# Side-chain replacements in a minibinder against a probable molybdenum cofactor guanylyltransferase

Target, from Desulfovibrionaceae: MRDALHVTADDADATDDAIPDSRETGVTGVVLAGGLSTRLGHDKAVIRLHGEQGPDLLVRTAALLEPLVDEVWISCRPGRCVTGPYLRIYDEVQGLGPFGGVMTALRAAQGPVLVLSCDLPFMERTLLERLLERRGARHPEALMTTFRQEETGFIESLVAVYEYACLPFFEDALTDGVHKLSRVIPAERREDIVYTQNEALPFFNVNYPADLEMARRIIGAL

Starting binder, 66 residues: MADDDDDDDDDDDDDDDARKINKLAALIAWLKEKLKKFREASGSGGNPESIEIFEELLEILRKRLR

Here is the predicted structure of the unmutated complex.
Amino acid sequence: MRDALHVTADDADATDDAIPDSRETGVTGVVLAGGLSTRLGHDKAVIRLHGEQGPDLLVRTAALLEPLVDEVWISCRPGRCVTGPYLRIYDEVQGLGPFGGVMTALRAAQGPVLVLSCDLPFMERTLLERLLERRGARHPEALMTTFRQEETGFIESLVAVYEYACLPFFEDALTDGVHKLSRVIPAERREDIVYTQNEALPFFNVNYPADLEMARRIIGAL
Amino acid sequence: MADDDDDDDDDDDDDDDARKINKLAALIAWLKEKLKKFREASGSGGNPESIEIFEELLEILRKRLR
């Protein structure tokens, strides 16, 4: 009944199906692949642990995020990341490890980012769904949603949602020479999902040949 | 040993000794719980080959923590 109002320049009912309006309020997924260790003798992103015809770690990790977030980006070094259909971001400040990747992602997204390391062969979508659900129910002061192991107090800085308001904390940490991610956001500004040691398999990361061998044997036996 | 090569100085904040030890302890704890569940399930839920593999992995990891 309101077709007579189509002539306004700011007509809000003009729909373009190519515009992803729901993603403007959502979370950007960021796969961290930029600080890959050479201890394995290979780029971790191209390692296949889920069948020879299955995805490599980079593709698997991105696939975990795709149904949960507005867009998936790859944080990597120029010339060292495996090609794919994802937007690539490169650290604005080199040599800061994962700290630099998260800070760059926050600046580029100008919104919340779900950060996920690509070296977690046992990570499952259900845990990422729990992360996003807890983020949605976070306390008013929370800037970061993540997992914390009950026995040690260690948090999972590379399986986390960082709110855009984290940026001043990253900038202060950079000025203070603090580049350890677990120290950037104070505990009172976190929303932590507590897990126990016997629930820790999804957070097992592969950094060394022994880690890779353990992962292959566990996967083969499941 | 595959884990005695030189450390990469790219400074991953997940590489400190306490986190490395916790990583092994957590894997041991997970294996123990998985074995318990496999043994309690009996019937079609148990896989003897998987139990044997998990028992072997557990023995290897316990030696590395000592």
């Amino acid at each position: 009944m309101r077709d007579a109002l189509h002539v306004t320049a700011d007509d809000a009912d003009a729909t373009d199906d190519a515009i992803p309006d729901s993603r403007e309020t959502g979370v950007t997924g960021v796969v961290l692949a930029g600080g890959l260790s050479t201890r394995l003798g290979h780029d971790k992103a191209v390692i296949r642990l889920h069948g020879e015809q299955g995805p490599d770690l980079l593709v698997r990790t991105a696939a975990l995020l795709e149904p949960l977030v507005d867009e998936v980006w790859i944080s990597c070094r120029p010339g060292r990341c495996v090609t794919g259909p994802y937007l690539r971001i490169y650290d604005e400040v080199q040599g800061l490890g994962p700290f630099g990747g998260v800070m760059t992602a926050l600046r580029a997204a100008q919104g919340p980012v779900l950060v996920l390391s690509c070296d977690l062969p046992f990570m499952e979508r259900t845990l990422l769904e729990r992360l996003l659900e807890r983020r949605g129910a976070r306390h008013p002061e929370a800037l970061m949603t993540t997992f914390r192991q009950e026995e040690t107090g260690f948090i999972e800085s590379l399986v986390a949602v960082y709110e855009y308001a984290c940026l001043p904390f990253f900038e202060d940490a950079l000025t203070d020479g603090v580049h350890k991610l677990s120290r950037v956001i104070p505990a009172e500004r976190r929303e932590d999902i507590v897990y126990t040691q016997n629930e820790a398999l999804p957070f097992f990361n592969v950094n060394y040949p022994a880690d890779l061998e353990m992962a292959r044997r566990i996967i083969g036996a499941l | 040993m595959a884990d005695d090569d030189d450390d990469d100085d790219d400074d991953d904040d997940d590489d400190d000794d306490a986190r490395k030890i916790n990583k092994l302890a957590a894997l041991i704890a997970w294996l123990k719980e998985k074995l318990k569940k496999f043994r309690e399930a009996s019937g079609s839920g148990g896989n003897p080959e998987s139990i044997e593999i998990f028992e072997e992995l557990l023995e290897i990891l316990r030696k590395r923590l000592r």

The binder has an acidic N-terminal loop and two helices. Helix 1 lies against target Phe154, Leu201, Phe204 and Ile218, with polar links to Gln149, Asn205 and Asp211. Helix 2 covers target Met214, Arg217, Ala221 and Leu222. All structures and binding effects here are computed, not measured.

## N22T+E56Y

N22T+E56Y greatly weakens predicted binding relative to the starting design. Binder Asn22 originally hydrogen-bonds to target Gln149 and rests against Phe154, while binder Glu56 forms a salt bridge with target Arg217. Threonine may be too short and tyrosine lacks the charge, but the mutant has no reliable pose and the effects cannot be separated.

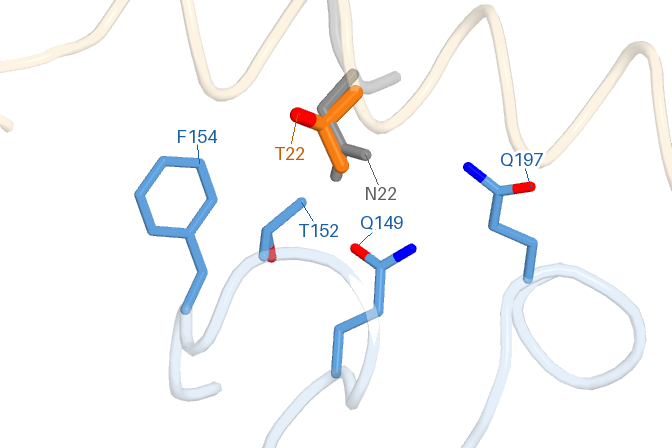
N22T near target Gln149, Thr152, Phe154 and Gln197, with the old side chain gray, the new one orange and target residues blue. Throughout, dashed lines are the polar contacts of just the one model drawn; the text follows the consensus of the predictions, so the two can differ.

## D8N

The computed outcome of D8N is no real change in binding. The pose shifts, but neither aspartate nor its neutral amide holds a steady target contact from this binder loop position.

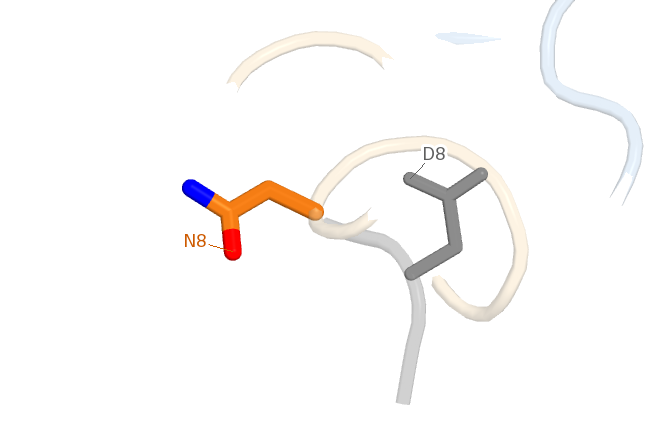
D8N, with the old binder overlaid on the new pose and no target residue close enough to draw.

## A2R+D7L+K23H+F54V

With A2R+D7L+K23H+F54V in place, the binder is predicted to fall far below the running best. No dependable pose emerges. Binder Lys23 previously lay along target Phe204, hydrogen-bonded to Asn205 and paired with Asp211, while binder Phe54 covered target Ala221 and Leu222. Histidine lacks lysine's reach and reliable charge, and valine offers less surface, so these replacements probably matter more than those at the unengaged loop positions.

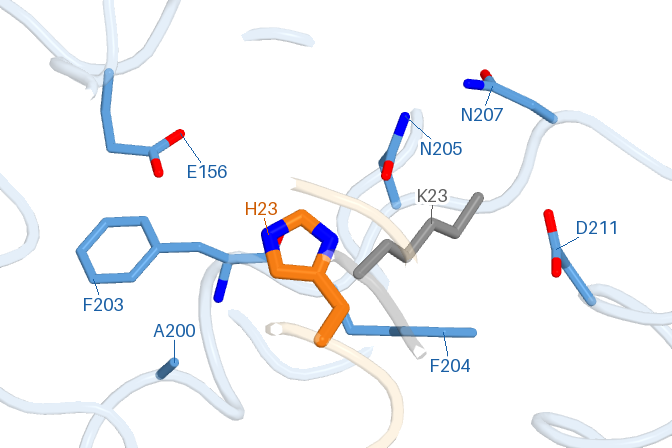
K23H among target Glu156, Phe204, Asn205 and Asp211.

## A29I

A29I makes essentially no difference to modelled binding. The larger helix 1 side chain keeps target Gln197 and reaches Asn198. The shifted pose also adds hydrogen bonds elsewhere, yet the extra contacts bring no evident benefit.

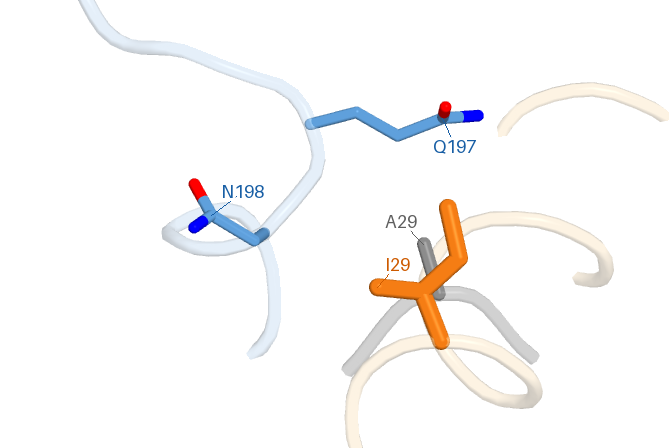
A29I beside target Gln197 and Asn198.

## L27T

L27T leaves predicted binding about unchanged. Binder Leu27 sits against target Phe204, Met214 and Ile218, which the smaller, more polar threonine only grazes in a shifted pose. Tight filling of this hydrophobic patch seems dispensable here.

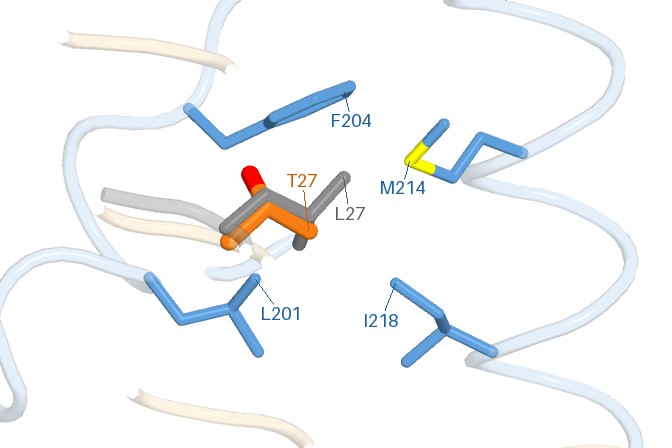
L27T facing target Leu201, Phe204, Met214 and Ile218.

## A18S+E33L

The expected outcome of A18S+E33L is no appreciable change in binding. In helix 1, Ser18 skims target Phe154 as alanine did, and binder Leu33 gains contact with target Asn198. The pose moves and binder Asp10 pairs with target Arg39, but the starting design remains the running best.

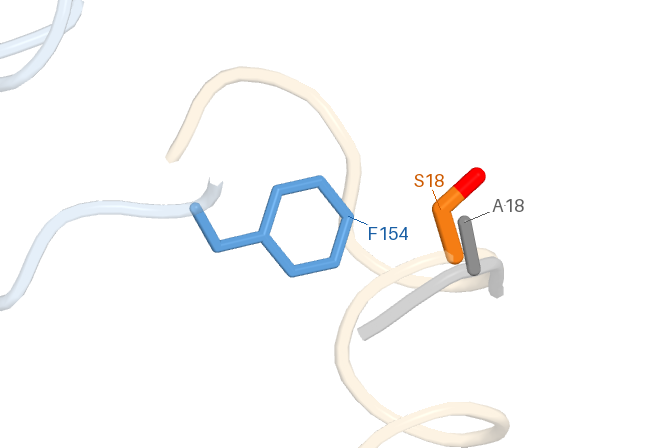
A18S next to target Phe154.

## A18F+R19I+A29Y+I53Q

With A18F+R19I+A29Y+I53Q, predicted binding drops sharply. The mutant cannot be placed with confidence. Aromatic rings replace small binder side chains near target Phe154 and Gln197 and may crowd the interface. The contacts of binder Arg19 with target Phe154 and binder Ile53 with target Ala221 may also suffer.

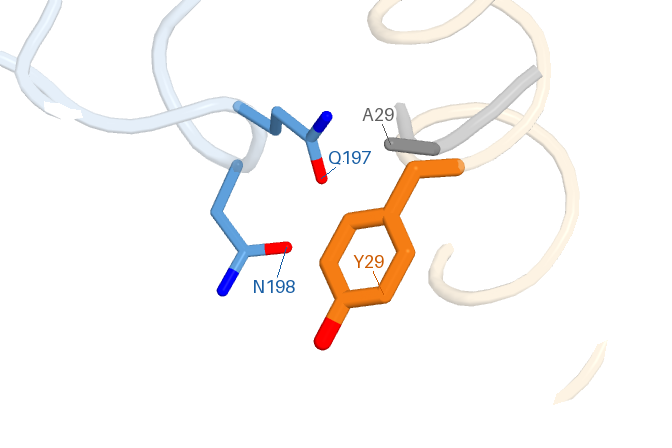
A29Y near target Gln197 and Asn198.

## K20R+A26N

K20R+A26N brings a gain in computed binding. In helix 1, Arg20 settles against target Tyr208, which lysine only brushed. Binder Asn26 reaches target Gln197 and Ala200 more fully than alanine and hydrogen-bonds to Gln149 and Gln197. An amide, both donor and acceptor, plausibly suits these glutamines, although either replacement could supply the gain. Both are carried forward.

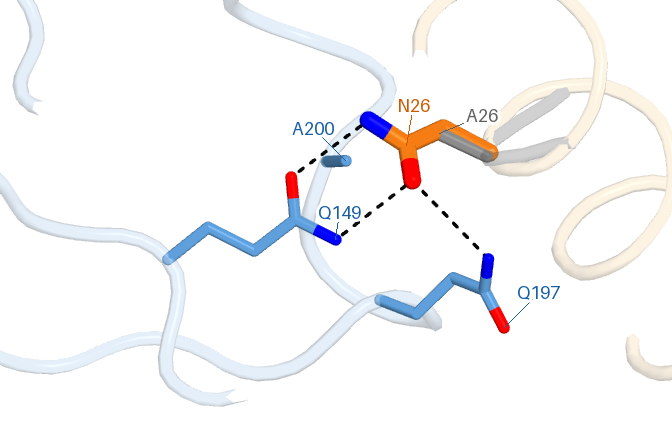
A26N with target Gln149, Gln197 and Ala200.

## D10G+R20W+S50N+E56I

D10G+R20W+S50N+E56I weakens predicted binding relative to the new running best. Binder Trp20 makes only marginal contact with target Tyr208, and binder Ile56 cannot form the salt bridge to target Arg217. These losses are the likelier causes, since binder Gly10 stays peripheral and Asn50 preserves serine's hydrogen bond to the target Ala221 backbone.

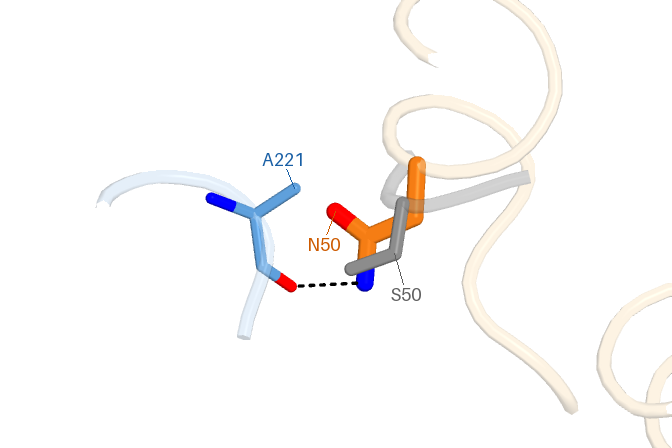
S50N beside target Ala221.

## E33D+L57Y

The modelled outcome of E33D+L57Y is a loss of binding. Binder Asp33 gives up a faint contact with target Asn198. In helix 2, Tyr57 keeps target Met214 but leaves Arg217 and hydrogen-bonds to Asp211. As the pose shifts, binder Lys23 trades target Phe204 and Asn205 for Glu156 and the Phe203 backbone, an exchange that may cost more than it returns.

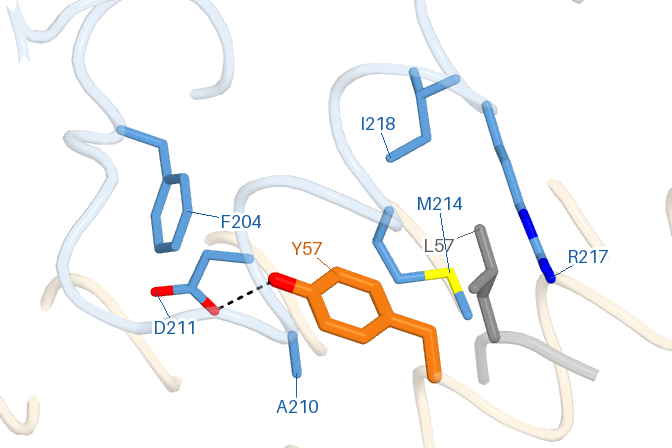
L57Y among target Asp211, Met214 and Arg217.

## D7R+D8E+E56W+L57Y

With D7R+D8E+E56W+L57Y in place, the binder is expected to underperform the running best. The replaced loop residues disengage, and binder Trp56 lies on target Glu213 in place of the Arg217 salt bridge. Binder Tyr57 again bonds to target Asp211 while binder Lys23 again leaves target Phe204 and Asn205, suggesting that the tyrosine drives this rearrangement.

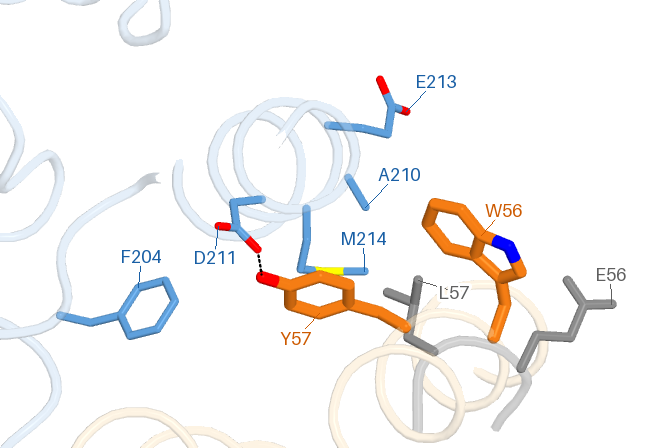
L57Y and E56W near target Asp211, Glu213 and Met214, with the old binder overlaid on the new pose.

## D4S+A25L+W30F+I53T

D4S+A25L+W30F+I53T yields a predicted gain in binding. Binder Phe30 retains target Leu201 and Ile218 but releases Leu222, which binder Lys34 picks up in the shifted pose. Binder Thr53 adds target Arg217 to its Ala221 contact, while binder Ser4 stays free and Leu25 peripheral. Binder Asn22 also gains target Thr152, though binder Asn26 loosens from target Gln197. Smaller side chains at 30 and 53 may let the helices seat better, but no replacement is isolated. All four are carried forward.

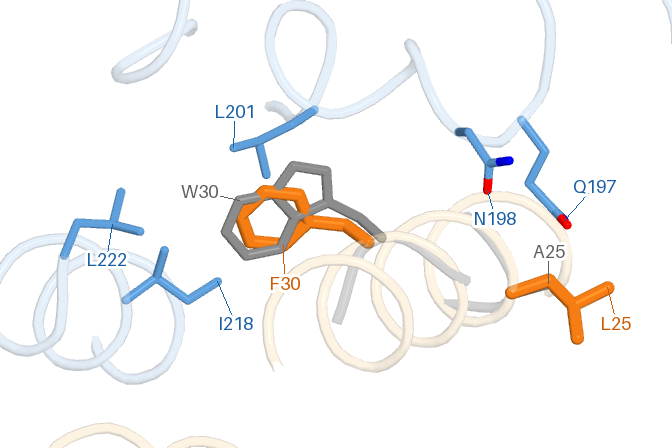
W30F and A25L with target Gln197, Leu201, Ile218 and Leu222.

## K34M

K34M improves computed binding relative to the running best. Both side chains reach target Leu222 from helix 1, but methionine is uncharged and probably a better neighbour for leucine. Binder Phe30 now contacts that leucine too. The replacement is kept.

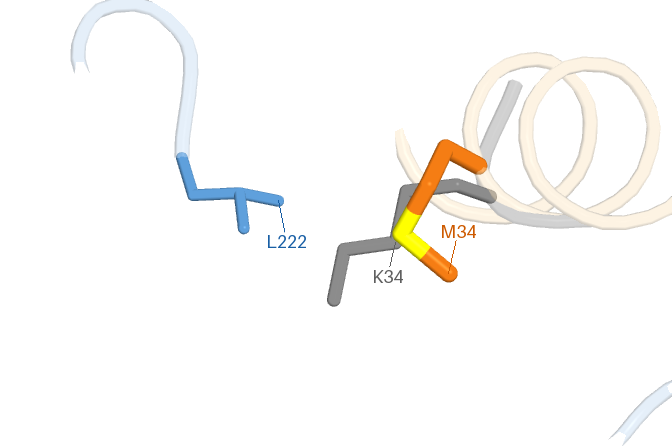
K34M against target Leu222.

## L31Y+E55Q

The predicted outcome of L31Y+E55Q is weaker binding. Binder Tyr31 engages target Ile218 more fully than leucine did, but binder Leu57 loses target Met214, so the ring may disturb the seating of helix 2. Binder position 55 has no steady contact either way, although its lost charge could contribute.

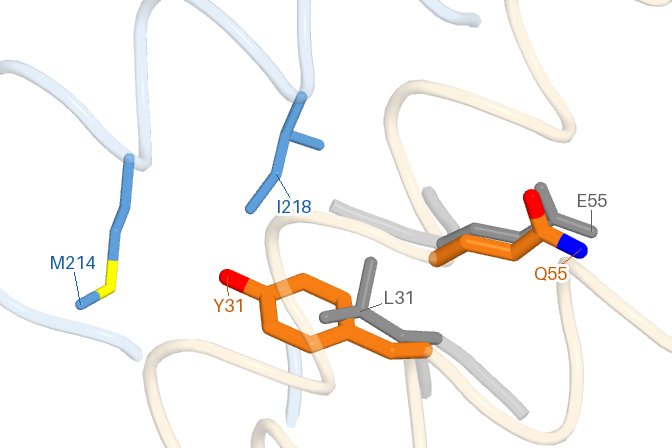
L31Y and E55Q, with target Met214 and Ile218.

## D7E+A18V+N26Y+L27Q

With D7E+A18V+N26Y+L27Q, modelled binding falls far short of the running best. Binder Tyr26 makes broad contact and bonds to target Glu151, but forfeits the hydrogen bond to Gln149. Polar Gln27 on the binder keeps target Phe204 and loses Met214, and binder positions 7 and 18 lose faint contacts. The shifted pose also separates binder Lys23 from target Phe204 and binder Phe30 from target Leu222. Since position 27 tolerated threonine earlier, bulk at 26 is a plausible, unproven cause.

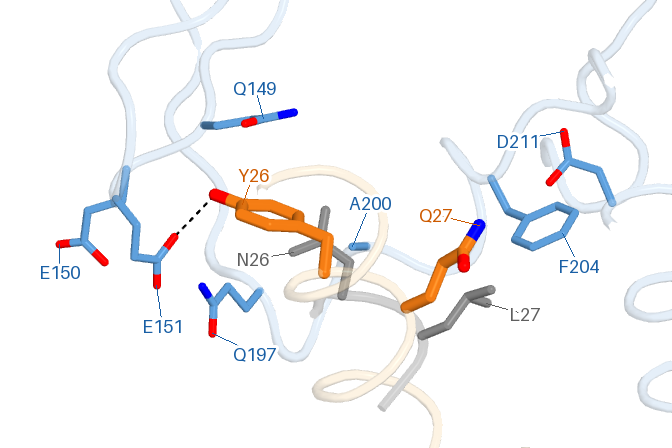
N26Y and L27Q near target Gln149, Glu151, Gln197 and Phe204.

## D6S+D12T+L25Q+R64L

D6S+D12T+L25Q+R64L makes no real difference to predicted binding and is not kept. Binder Thr12 loses aspartate's contacts with target Lys180 and Ser182, while the other replaced positions remain marginal or free. In the shifted pose, binder Lys23 exchanges target Phe204 and the Asn205 backbone for Glu156 and the Phe203 backbone but, unlike in the L57Y mutants, keeps its bond to the Asn205 side chain. A new salt bridge from binder Arg20 to target Asp211 may help offset the losses.

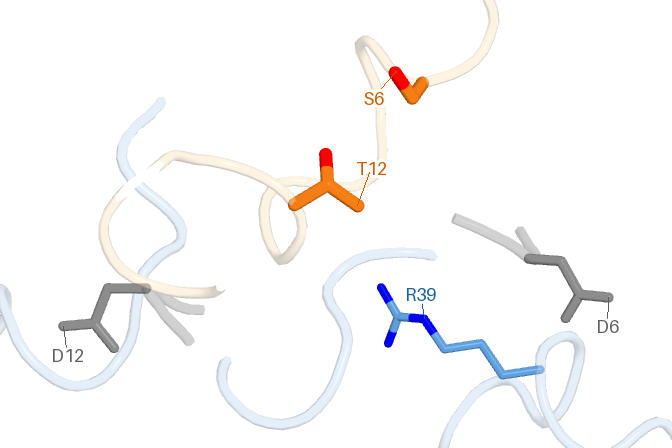
D12T and D6S with target Arg39, the old binder overlaid on the new pose.

## L27M+F38W+F54Y+E56D

L27M+F38W+F54Y+E56D weakens computed binding. Binder Met27 adds target Leu201 and Ile218, binder Asp56 keeps the salt bridge to target Arg217, and binder Trp38 stays peripheral. Binder Tyr54 bonds to the target Ile218 backbone but leaves Leu222, as do binder Phe30 and Met34. Uncovering that leucine probably outweighs the added contacts.

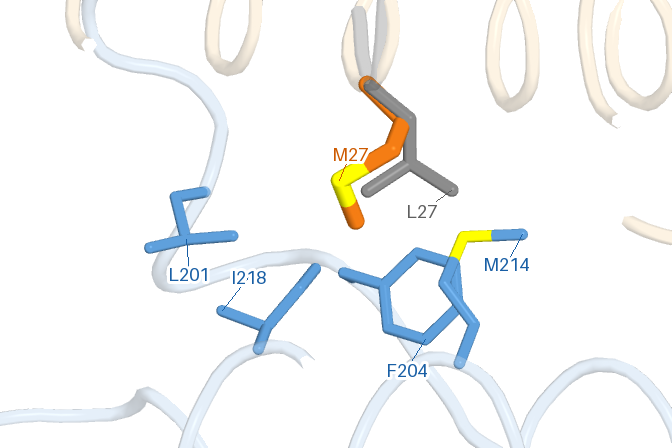
L27M among target Leu201, Phe204, Met214 and Ile218.

## D4S+K20R+A25L+A26N+W30F+K34M+I53T

The overall best design carries these seven replacements. It is predicted to bind far better than the start, with a confidently modelled interface.

Final binder: MADSDDDDDDDDDDDDDARRINKLLNLIAFLKEMLKKFREASGSGGNPESIETFEELLEILRKRLR

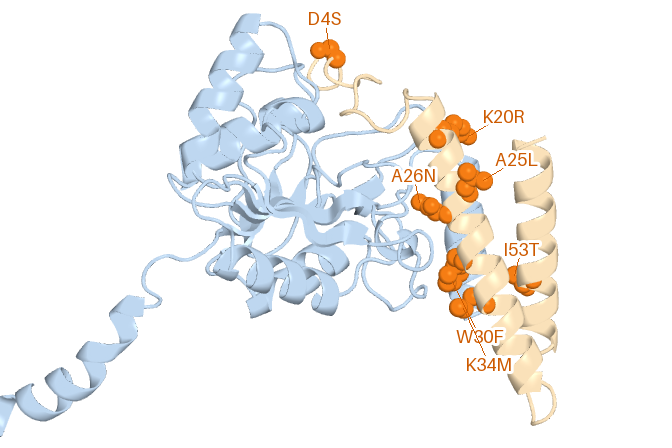
The final complex, with the target pale blue, the binder pale orange and side chains that differ from the start as orange spheres.

The predictions favor hydrophobic cover for the target's C-terminal region: binder Phe30, Met34 and Phe54 around target Leu222, and binder Leu27, Leu57 and Leu61 against target Met214. Only Met34 has a benefit isolated by a single replacement, and position 27 also tolerates threonine.

Around this patch they favor matched polar groups. These are amides at binder 22 and 26 for target Gln149, lysine at 23 for target Asn205 and Asp211, arginine at 20 near target Tyr208, and an acid at 56, with a compact threonine at 53, for target Arg217. Mutants that put tyrosine at binder 26, 31 or 57, remove the charge at 56 or uncover target Leu222 are all predicted to bind worse, although each carries several replacements. Added contacts are best avoided when they displace these interactions.